# Redesigning an antibody against DNA polymerase III subunit epsilon

The target is DNA polymerase III subunit epsilon from Deinococcus, or possibly one domain of it.

Target sequence (residues cited without a prefix): MIEIPKTFEEQAAQRMTLYADALHTHGVLPGAPLAFVGVLTTGLPGEIIELALITPGAEHVWRAQPLGPIEGGAYRRHGLTALDLASEPPFTQVYPQVLEALQSAGPVTLIAWAGRFITAAVAASLPLGTPPLTPLDLQAIVDEQDRTLNPYARYLPSLPGMGYTVKTPQIDPASALSHARALQAVTAALLERRPTRTVPPRW

Starting antibody Fv (heavy chain H: and light chain L:, each numbered sequentially): VH: QVQLQQWGAGLLKPSETLSLTCAVYGVSINALFLYWIRQPPGKGLEWIGEITRFGSTNYNPSLKSRVTISVDTSKNQFSLKLSSVTAADTAVYYCARTDLYLTFGKEELSIIWGQGTMVTVSS VL: DIQMTQSPSSLSASVGDRVTITCRASQSVDDELNWYQQKPGKAPKLLIYAASSLASGVPSRFSGSGSGTDFTLTISSLQPEDFATYYCQQSDSLPLTFGQGTKLEIK

Predicted complex (target, then binder):
Amino acid sequence: MIEIPKTFEEQAAQRMTLYADALHTHGVLPGAPLAFVGVLTTGLPGEIIELALITPGAEHVWRAQPLGPIEGGAYRRHGLTALDLASEPPFTQVYPQVLEALQSAGPVTLIAWAGRFITAAVAASLPLGTPPLTPLDLQAIVDEQDRTLNPYARYLPSLPGMGYTVKTPQIDPASALSHARALQAVTAALLERRPTRTVPPRW
Amino acid sequence: QVQLQQWGAGLLKPSETLSLTCAVYGVSINALFLYWIRQPPGKGLEWIGEITRFGSTNYNPSLKSRVTISVDTSKNQFSLKLSSVTAADTAVYYCARTDLYLTFGKEELSIIWGQGTMVTVSS
Amino acid sequence: DIQMTQSPSSLSASVGDRVTITCRASQSVDDELNWYQQKPGKAPKLLIYAASSLASGVPSRFSGSGSGTDFTLTISSLQPEDFATYYCQQSDSLPLTFGQGTKLEIK
Repeated sequence: MIEIPKTFEEQAAQRMTLYADALHTHGVLPGAPLAFVGVLTTGLPGEIIELALITPGAEHVWRAQPLGPIEGGAYRRHGLTALDLASEPPFTQVYPQVLEALQSAGPVTLIAWAGRFITAAVAASLPLGTPPLTPLDLQAIVDEQDRTLNPYARYLPSLPGMGYTVKTPQIDPASALSHARALQAVTAALLERRPTRTVPPRW
Repeated sequence: QVQLQQWGAGLLKPSETLSLTCAVYGVSINALFLYWIRQPPGKGLEWIGEITRFGSTNYNPSLKSRVTISVDTSKNQFSLKLSSVTAADTAVYYCARTDLYLTFGKEELSIIWGQGTMVTVSS
Repeated sequence: DIQMTQSPSSLSASVGDRVTITCRASQSVDDELNWYQQKPGKAPKLLIYAASSLASGVPSRFSGSGSGTDFTLTISSLQPEDFATYYCQQSDSLPLTFGQGTKLEIK
């Protein structure tokens, strides 16, 4: 067997195929009705202060006033202070609206980049016993496939890092909607099997 | 392409108010953080404060009562006012624009600095 | 305030040398640590952010390492244009604070 070195584009197509096939295995098919969630939080995870939900017919953004402090690292990433959020409702008032928007969208598969982080952030923002949010975790799916290519991988994949595989929008860290839109774009590119054709800039 | 240009009076008397303006070219002023930083002659850097795209400000506690940072979105400019100056306020003053982008496998920090303005407070 | 202490305060080295500069924080700043280069009469230039991430356009001979309280900037093979003053800066807690600087001079 003759092994020819892979170009960047060939490597991107290989990763795209692995990730797209993995989405198929998890029941996410071309044309499936999907919803996408992104959040901003007070920490890791802390409480949710902004949640964006994209459904087939609408984009929703909610802000919430947190109960606890915003950690310095989180502030440095999104620029929001307690004062910026002082007039917003508590997440306990926001979450029923999120669930209603999901229910109104019909049977959708909810996708998050880091589903476990989203589930933990929702739980931290609500009383015990509140129904959890359990999105399909695209980061976990990608990580599993990455380990088939390099079992010695030490880093979790990131949503911006999908730019080495498919065309990925630049993400505004201060916008939950920007996170959700990037997740939507990446998912669409995978399902349409559209690998990136260009090396991402290093600016 | 993205440039910051700054101006203001470079010579002040004690008790006057320092007023500097920084104009942003090539991109909207709607950056994640806009900073003012100063450097006394021959010395290190000191962060004065910041203003976010949301209008929130944070100031160095050593200067807090004397500092105001503001944004004029219509002119794509932000400014520093430092009241009741003394000789200790003699320094080069820099504006800076920072953005944090999530791209290509990691956070990407962008920091663009103004050219600096020497401010001397005479005796 | 988090105090940032650099070592050494000044350093003489020759072109081609490997140079290390250290920065110690008075309390943990996790990986929220930046390194800047400043030449006389110029604004600082970002070299390293998040302790180890190389800024756009910065040569690969520059590297950063560390987390928590102890950080290192390394120049693997010193070039003539690297003679400058270097500052670390933490962005974990307000106020943002800089190290006192390390002046790197030609031997």

All structures and effects here are computed by comparing predicted complexes, and none is measured.

## Trial 1: H:Asn58His + H:Phe104His

Together, these swaps are predicted to boost binding over the starting antibody, and the variant becomes the working design. In CDR-H2, H:His58 keeps the hydrogen bond that asparagine made to Tyr75 and adds packing against it. In CDR-H3, H:His104 still rests on Tyr164 but gives up phenylalanine's backbone hydrogen bond to that residue and its packing on Pro200 and Pro201. The added Tyr75 contact may explain the gain, though neither swap is tested alone.

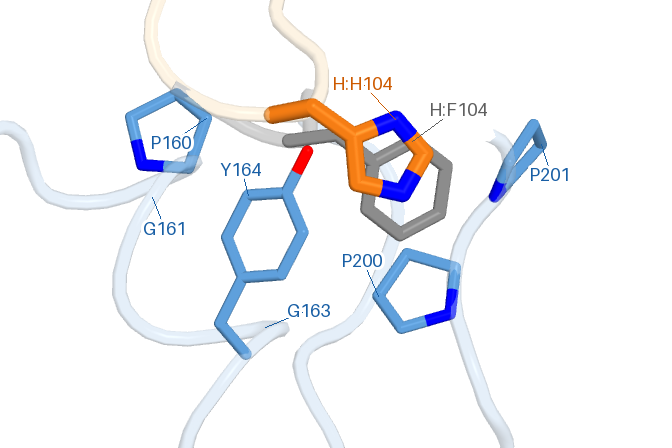
H:Phe104His near Tyr164, Pro200 and Pro201, with the old side chain gray, the new one orange and target residues blue. Dashes in these pictures mark polar contacts in a single prediction; only those that persist from model to model count as bonds in the text.

## Trial 2: H:His104Leu + L:Ser91Thr

This pair is predicted to boost binding, and both swaps are carried forward. H:Leu104 trades contact with Tyr164 for packing on Pro200, a suitable partner for a nonpolar side chain. In CDR-L3, L:Thr91 packs against Arg76 as serine did and adds a backbone hydrogen bond to it. Either change could supply the benefit.

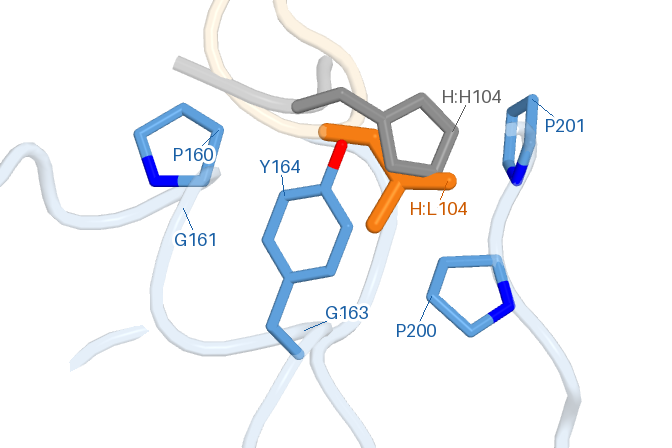
H:His104Leu beside Tyr164, Pro200 and Pro201.

## Trial 3: H:Thr52Ser + L:Leu96Glu

A large drop in binding is predicted, so the working design stands. Lacking threonine's methyl group, H:Ser52 in CDR-H2 loses the packing on Tyr75 and only grazes Gly79. L:Glu96 in CDR-L3 replaces leucine's packing on Arg76 with a salt bridge, while H:Phe33 gains contact with Gly79 and H:Leu104 with Arg202.

A new salt bridge need not be a net gain. Arg76 already pairs with H:Glu50, and a second carboxylate may not repay the cost of shedding its water. The lost Tyr75 packing could equally be responsible.

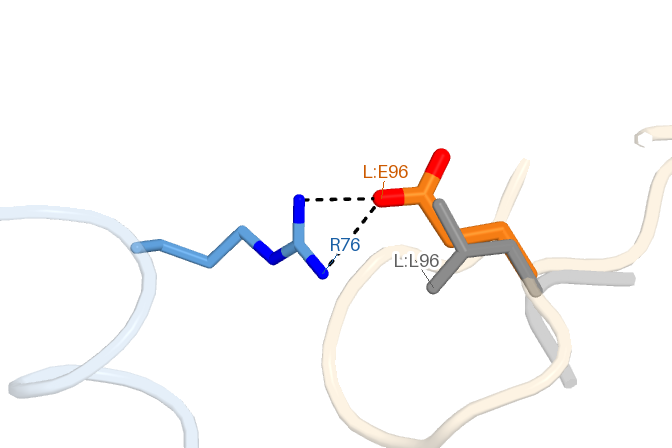
L:Leu96Glu next to Arg76.

## Trial 4: H:Ser56Asp + H:Leu102Phe + H:Leu104Phe + L:Asp92Glu

These swaps are predicted to diminish binding sharply, leaving no reliable pose, and are dropped. In the working design, H:Ser56 in CDR-H2 hydrogen-bonds to Asp84, so aspartate here would bring like charges together. H:Leu102 in CDR-H3 packs on Ile171 and Pro173 and pairs its backbone with Ile171, an arrangement a bulky ring might disturb. H:Leu104 contacts Pro200, and L:Asp92 in CDR-L3 only brushes Gly72 and Gly73. Repulsion and crowding are both plausible, but unconfirmed.

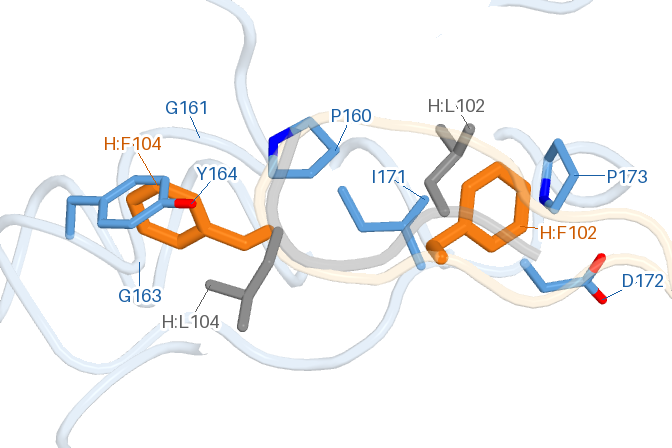
H:Leu104Phe and H:Leu102Phe, overlaid on the working design's pose near Tyr164, Ile171 and Pro173.

## Trial 5: H:Leu34Gln

This single swap is predicted to boost binding greatly and joins the working design. Neither leucine nor glutamine at this CDR-H1 position makes a lasting contact with the target. Around it, however, H:Leu32 gains packing on Pro173, H:Phe33 on Gly79 and H:Phe54 on Ala174. H:Leu104 leaves Pro200 and now lies against Trp113, Met162, Ile171, Ala182 and Val186, a hydrophobic patch. The effect appears indirect, perhaps arising from a change in how the loops are seated.

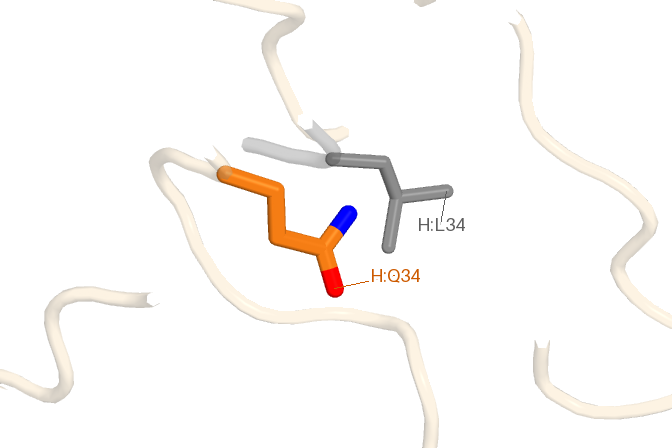
H:Leu34Gln, with no target residue close enough to be drawn.

## Trial 6: H:Thr103Asn + H:Glu107Gln

These CDR-H3 swaps are predicted to diminish binding greatly, and neither is kept. Neutral H:Gln107 loses glutamate's salt bridge to Arg77. H:Thr103 lay lightly along Thr168 to Ile171, whereas asparagine just reaches Pro160 and Gln170.

Packing also disappears between H:Leu100 and Arg77, H:Leu32 and Pro173, and H:Phe33 and Gly79. H:Leu102 gains contact with Pro160, and H:Leu104 a backbone hydrogen bond to Tyr164. The loop seems to shift, possibly because its charged anchor is gone.

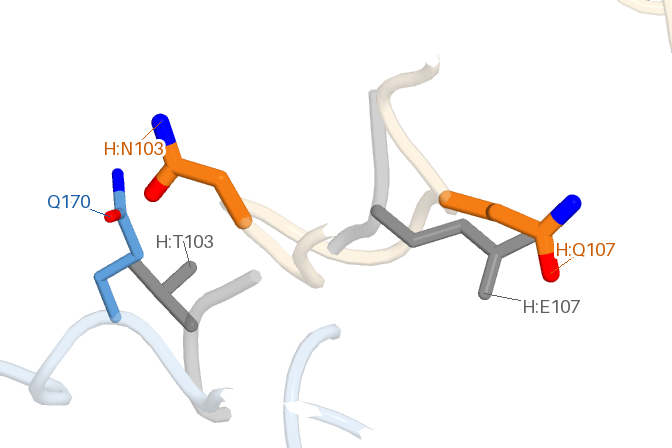
H:Thr103Asn and H:Glu107Gln near Gln170, with the earlier binder overlaid on the new pose.

## Trial 7: H:Phe33Leu + H:Tyr35Thr + H:Thr52Lys + H:Phe54Tyr

Predicted binding falls steeply, no dependable pose emerges, and the working design is unchanged. In CDR-H1, H:Phe33 had packed on Tyr75, Arg76 and Gly79, and H:Tyr35 had hydrogen-bonded to Arg76. In CDR-H2, H:Thr52 had packed on Tyr75, and H:Phe54 on Gly79, Leu80 and Ala174. The swaps remove two rings, introduce a long charged side chain and add a hydroxyl beside nonpolar residues. Any of these might spoil the fit.

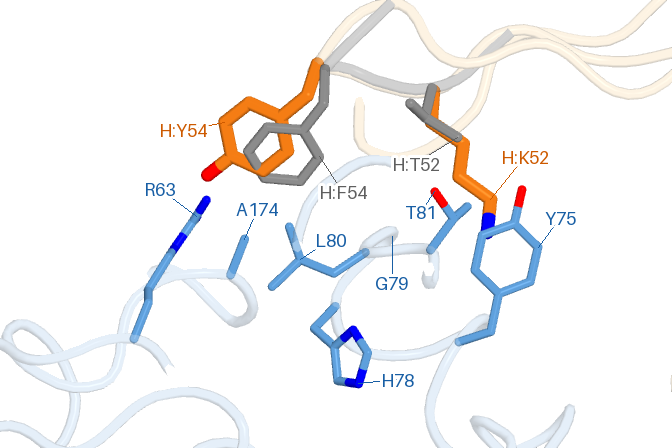
H:Phe54Tyr and H:Thr52Lys, overlaid on the working design's pose near Tyr75, Gly79, Leu80 and Ala174.

## Trial 8: H:Ser56Pro

On its own, this swap is predicted to diminish binding severely, with no credible pose, and it is set aside. Proline has neither a hydroxyl nor a backbone NH to replace serine's hydrogen bond to Asp84. It also restricts the backbone, so the loss may reflect a distorted CDR-H2 as well as a missing bond.

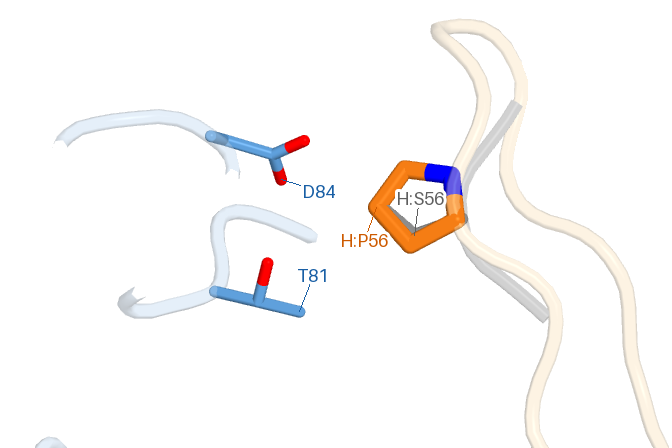
H:Ser56Pro, overlaid on the working design's pose beside Thr81 and Asp84.

## Trial 9: H:Phe33Trp

Tryptophan here is predicted to diminish binding greatly and is not adopted. Phenylalanine fits against Tyr75, Arg76 and Gly79, but the variant yields no trustworthy pose. Since the swap preserves aromatic character, the likely problem is the size or shape of the indole ring.

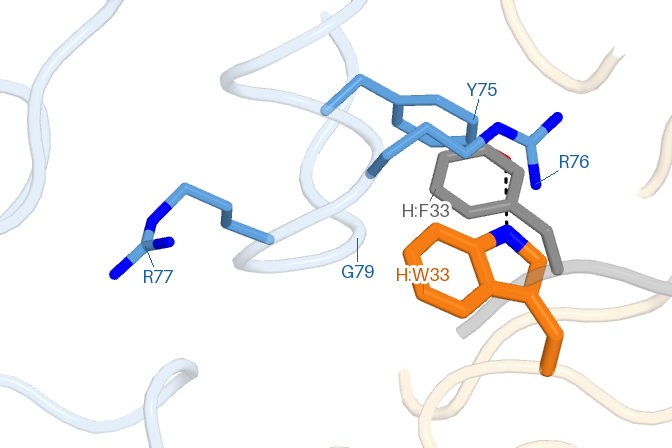
H:Phe33Trp beside Tyr75, Arg76, Arg77 and Gly79.

## Trial 10: H:Ser56Thr + H:His58Asn + H:Thr98Met + H:Leu104Phe

This combination is predicted to leave binding about the same, so the working design stays. H:Thr56 preserves the hydrogen bond to Asp84. H:Asn58 keeps the bond to Tyr75 but loses histidine's packing. In CDR-H3, H:Met98 grazes Arg76 where threonine had no steady contact, and H:Glu107 adds packing on Arg77. H:Phe104 occupies the hydrophobic patch, exchanging Met162 for Leu183. The swaps may each be neutral, or their effects may cancel.

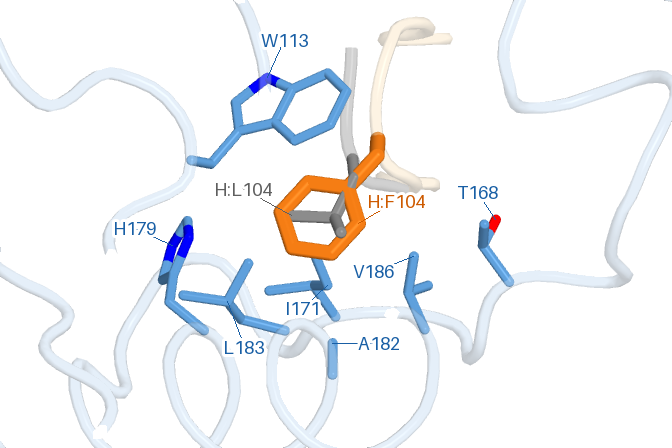
H:Leu104Phe among Trp113, Ile171, Ala182, Leu183 and Val186.

## Trial 11: H:Arg53Asn + L:Leu96Trp

The pair is predicted to diminish binding heavily, gives no reliable pose and is discarded. H:Arg53 in CDR-H2 had formed a salt bridge with Asp172, which short, neutral asparagine cannot reproduce. L:Leu96 had packed on Arg76, where tryptophan may be too large. The two explanations cannot be separated.

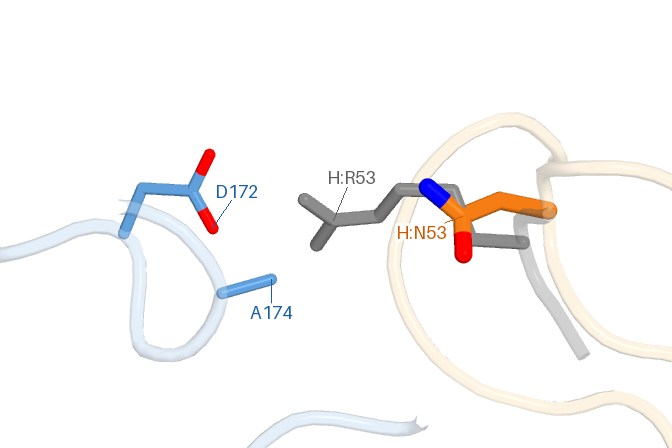
H:Arg53Asn, overlaid on the working design's pose near Asp172 and Ala174.

## Trial 12: H:Ala31Pro + H:Ser56Thr + H:Leu104Phe + H:Ile111Val

These swaps are predicted to diminish binding and are not retained. H:Thr56 again bonds to Asp84. Positions H:31 in CDR-H1 and H:111 in CDR-H3 have no steady target contact before or after.

This time H:Phe104 leaves the hydrophobic patch for Gly163, Tyr164, Pro200, Pro201 and Trp203. Its backbone and that of H:Gly105 hydrogen-bond to Pro160, which H:Leu102 also touches. The packing that H:Leu32, H:Phe33 and H:Phe54 gained in trial 5 is lost. Because H:Thr56 and H:Phe104 were tolerated in trial 10, the swaps at H:31 and H:111 may be altering the loops indirectly.

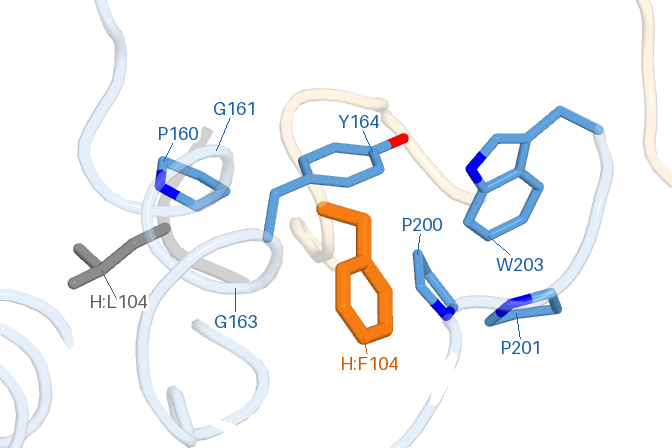
H:Leu104Phe near Pro160, Tyr164, Pro200 and Trp203, with the earlier binder overlaid on the new pose.

## Trial 13: H:Leu102Val + H:Leu104Phe + H:Gly105Leu + L:Leu96Val

This set is predicted to boost binding and becomes the working design. H:Val102 retains both the backbone hydrogen bond to Ile171 and the packing on Ile171 and Pro173. H:Phe104 packs on Trp113, Ile171, Ala182, Leu183 and Val186. Where glycine only skimmed Trp113, H:Leu105 packs on it, on Thr168 and on Met162, the residue H:104 relinquishes.

The smaller L:Val96 barely reaches Arg76. L:Glu32 gains packing on Arg76 but loses its salt bridge to Arg77, and H:Leu32 loses Pro173. Fuller coverage of the hydrophobic patch plausibly outweighs these losses, although no swap is isolated.

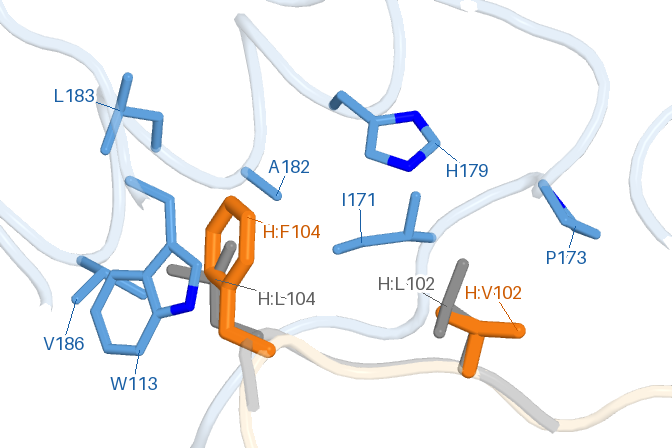
H:Leu104Phe and H:Leu102Val among Trp113, Ile171, Pro173, Leu183 and Val186.

## Trial 14: H:Phe33Tyr + H:Phe104Leu

Binding is predicted to diminish drastically, with no dependable pose, and the working design stands. Tyrosine adds a hydroxyl to the ring that packed on Tyr75, Arg76 and Gly79, while leucine shrinks the side chain in the Trp113 patch. Leucine occupied that patch in an earlier working design, so suspicion falls more on H:Tyr33, though H:104 now has different neighbors.

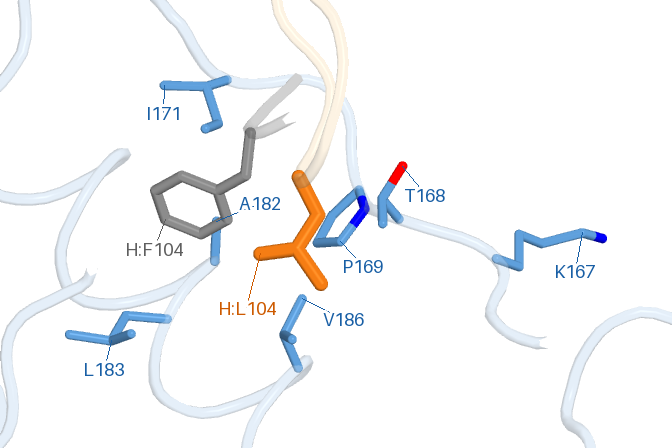
H:Phe104Leu, overlaid on the working design's pose near Ile171, Ala182, Leu183 and Val186.

## The resulting design

The best design comes from trial 13. It has a confidently modelled interface and is predicted to bind far better than the starting antibody. It carries H:Leu34Gln + H:Asn58His + H:Leu102Val + H:Gly105Leu + L:Ser91Thr + L:Leu96Val, with H:104 back at its original phenylalanine.

Final sequence: VH: QVQLQQWGAGLLKPSETLSLTCAVYGVSINALFQYWIRQPPGKGLEWIGEITRFGSTHYNPSLKSRVTISVDTSKNQFSLKLSSVTAADTAVYYCARTDLYVTFLKEELSIIWGQGTMVTVSS VL: DIQMTQSPSSLSASVGDRVTITCRASQSVDDELNWYQQKPGKAPKLLIYAASSLASGVPSRFSGSGSGTDFTLTISSLQPEDFATYYCQQTDSLPVTFGQGTKLEIK

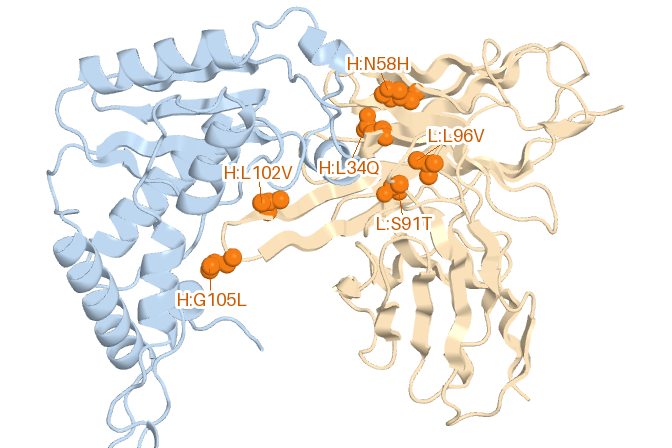
The whole final complex, with the target pale blue, the binder pale orange and side chains that differ from the start as orange spheres.

## What this target wants from a binder

Around Tyr75, Arg76 and Gly79, the predictions favor closely fitted side chains: phenylalanine at H:33 and H:54, and threonine at H:52. Histidine at H:58 and threonine at L:91 contribute hydrogen bonds. Tryptophan at H:33 is disfavored on its own, and leucine and tyrosine there appear only in variants that lose their pose.

The favored designs pair H:Glu50 with Arg76, H:Glu107 with Arg77 and H:Arg53 with Asp172, and offer Asp84 a small hydroxyl-bearing residue at H:56. Proline at H:56 is best avoided. Variants with aspartate there, a neutral H:53 or H:107, or glutamate or tryptophan at L:96 also fare poorly, though always alongside other swaps.

In CDR-H3, the predictions favor valine or leucine at H:102, with its backbone bonded to Ile171, and hydrophobic side chains at H:104 and H:105 covering the patch around Trp113. Glutamine at H:34 appears to support this arrangement without steadily touching the target, and it gives the only large predicted gain traceable to a single swap.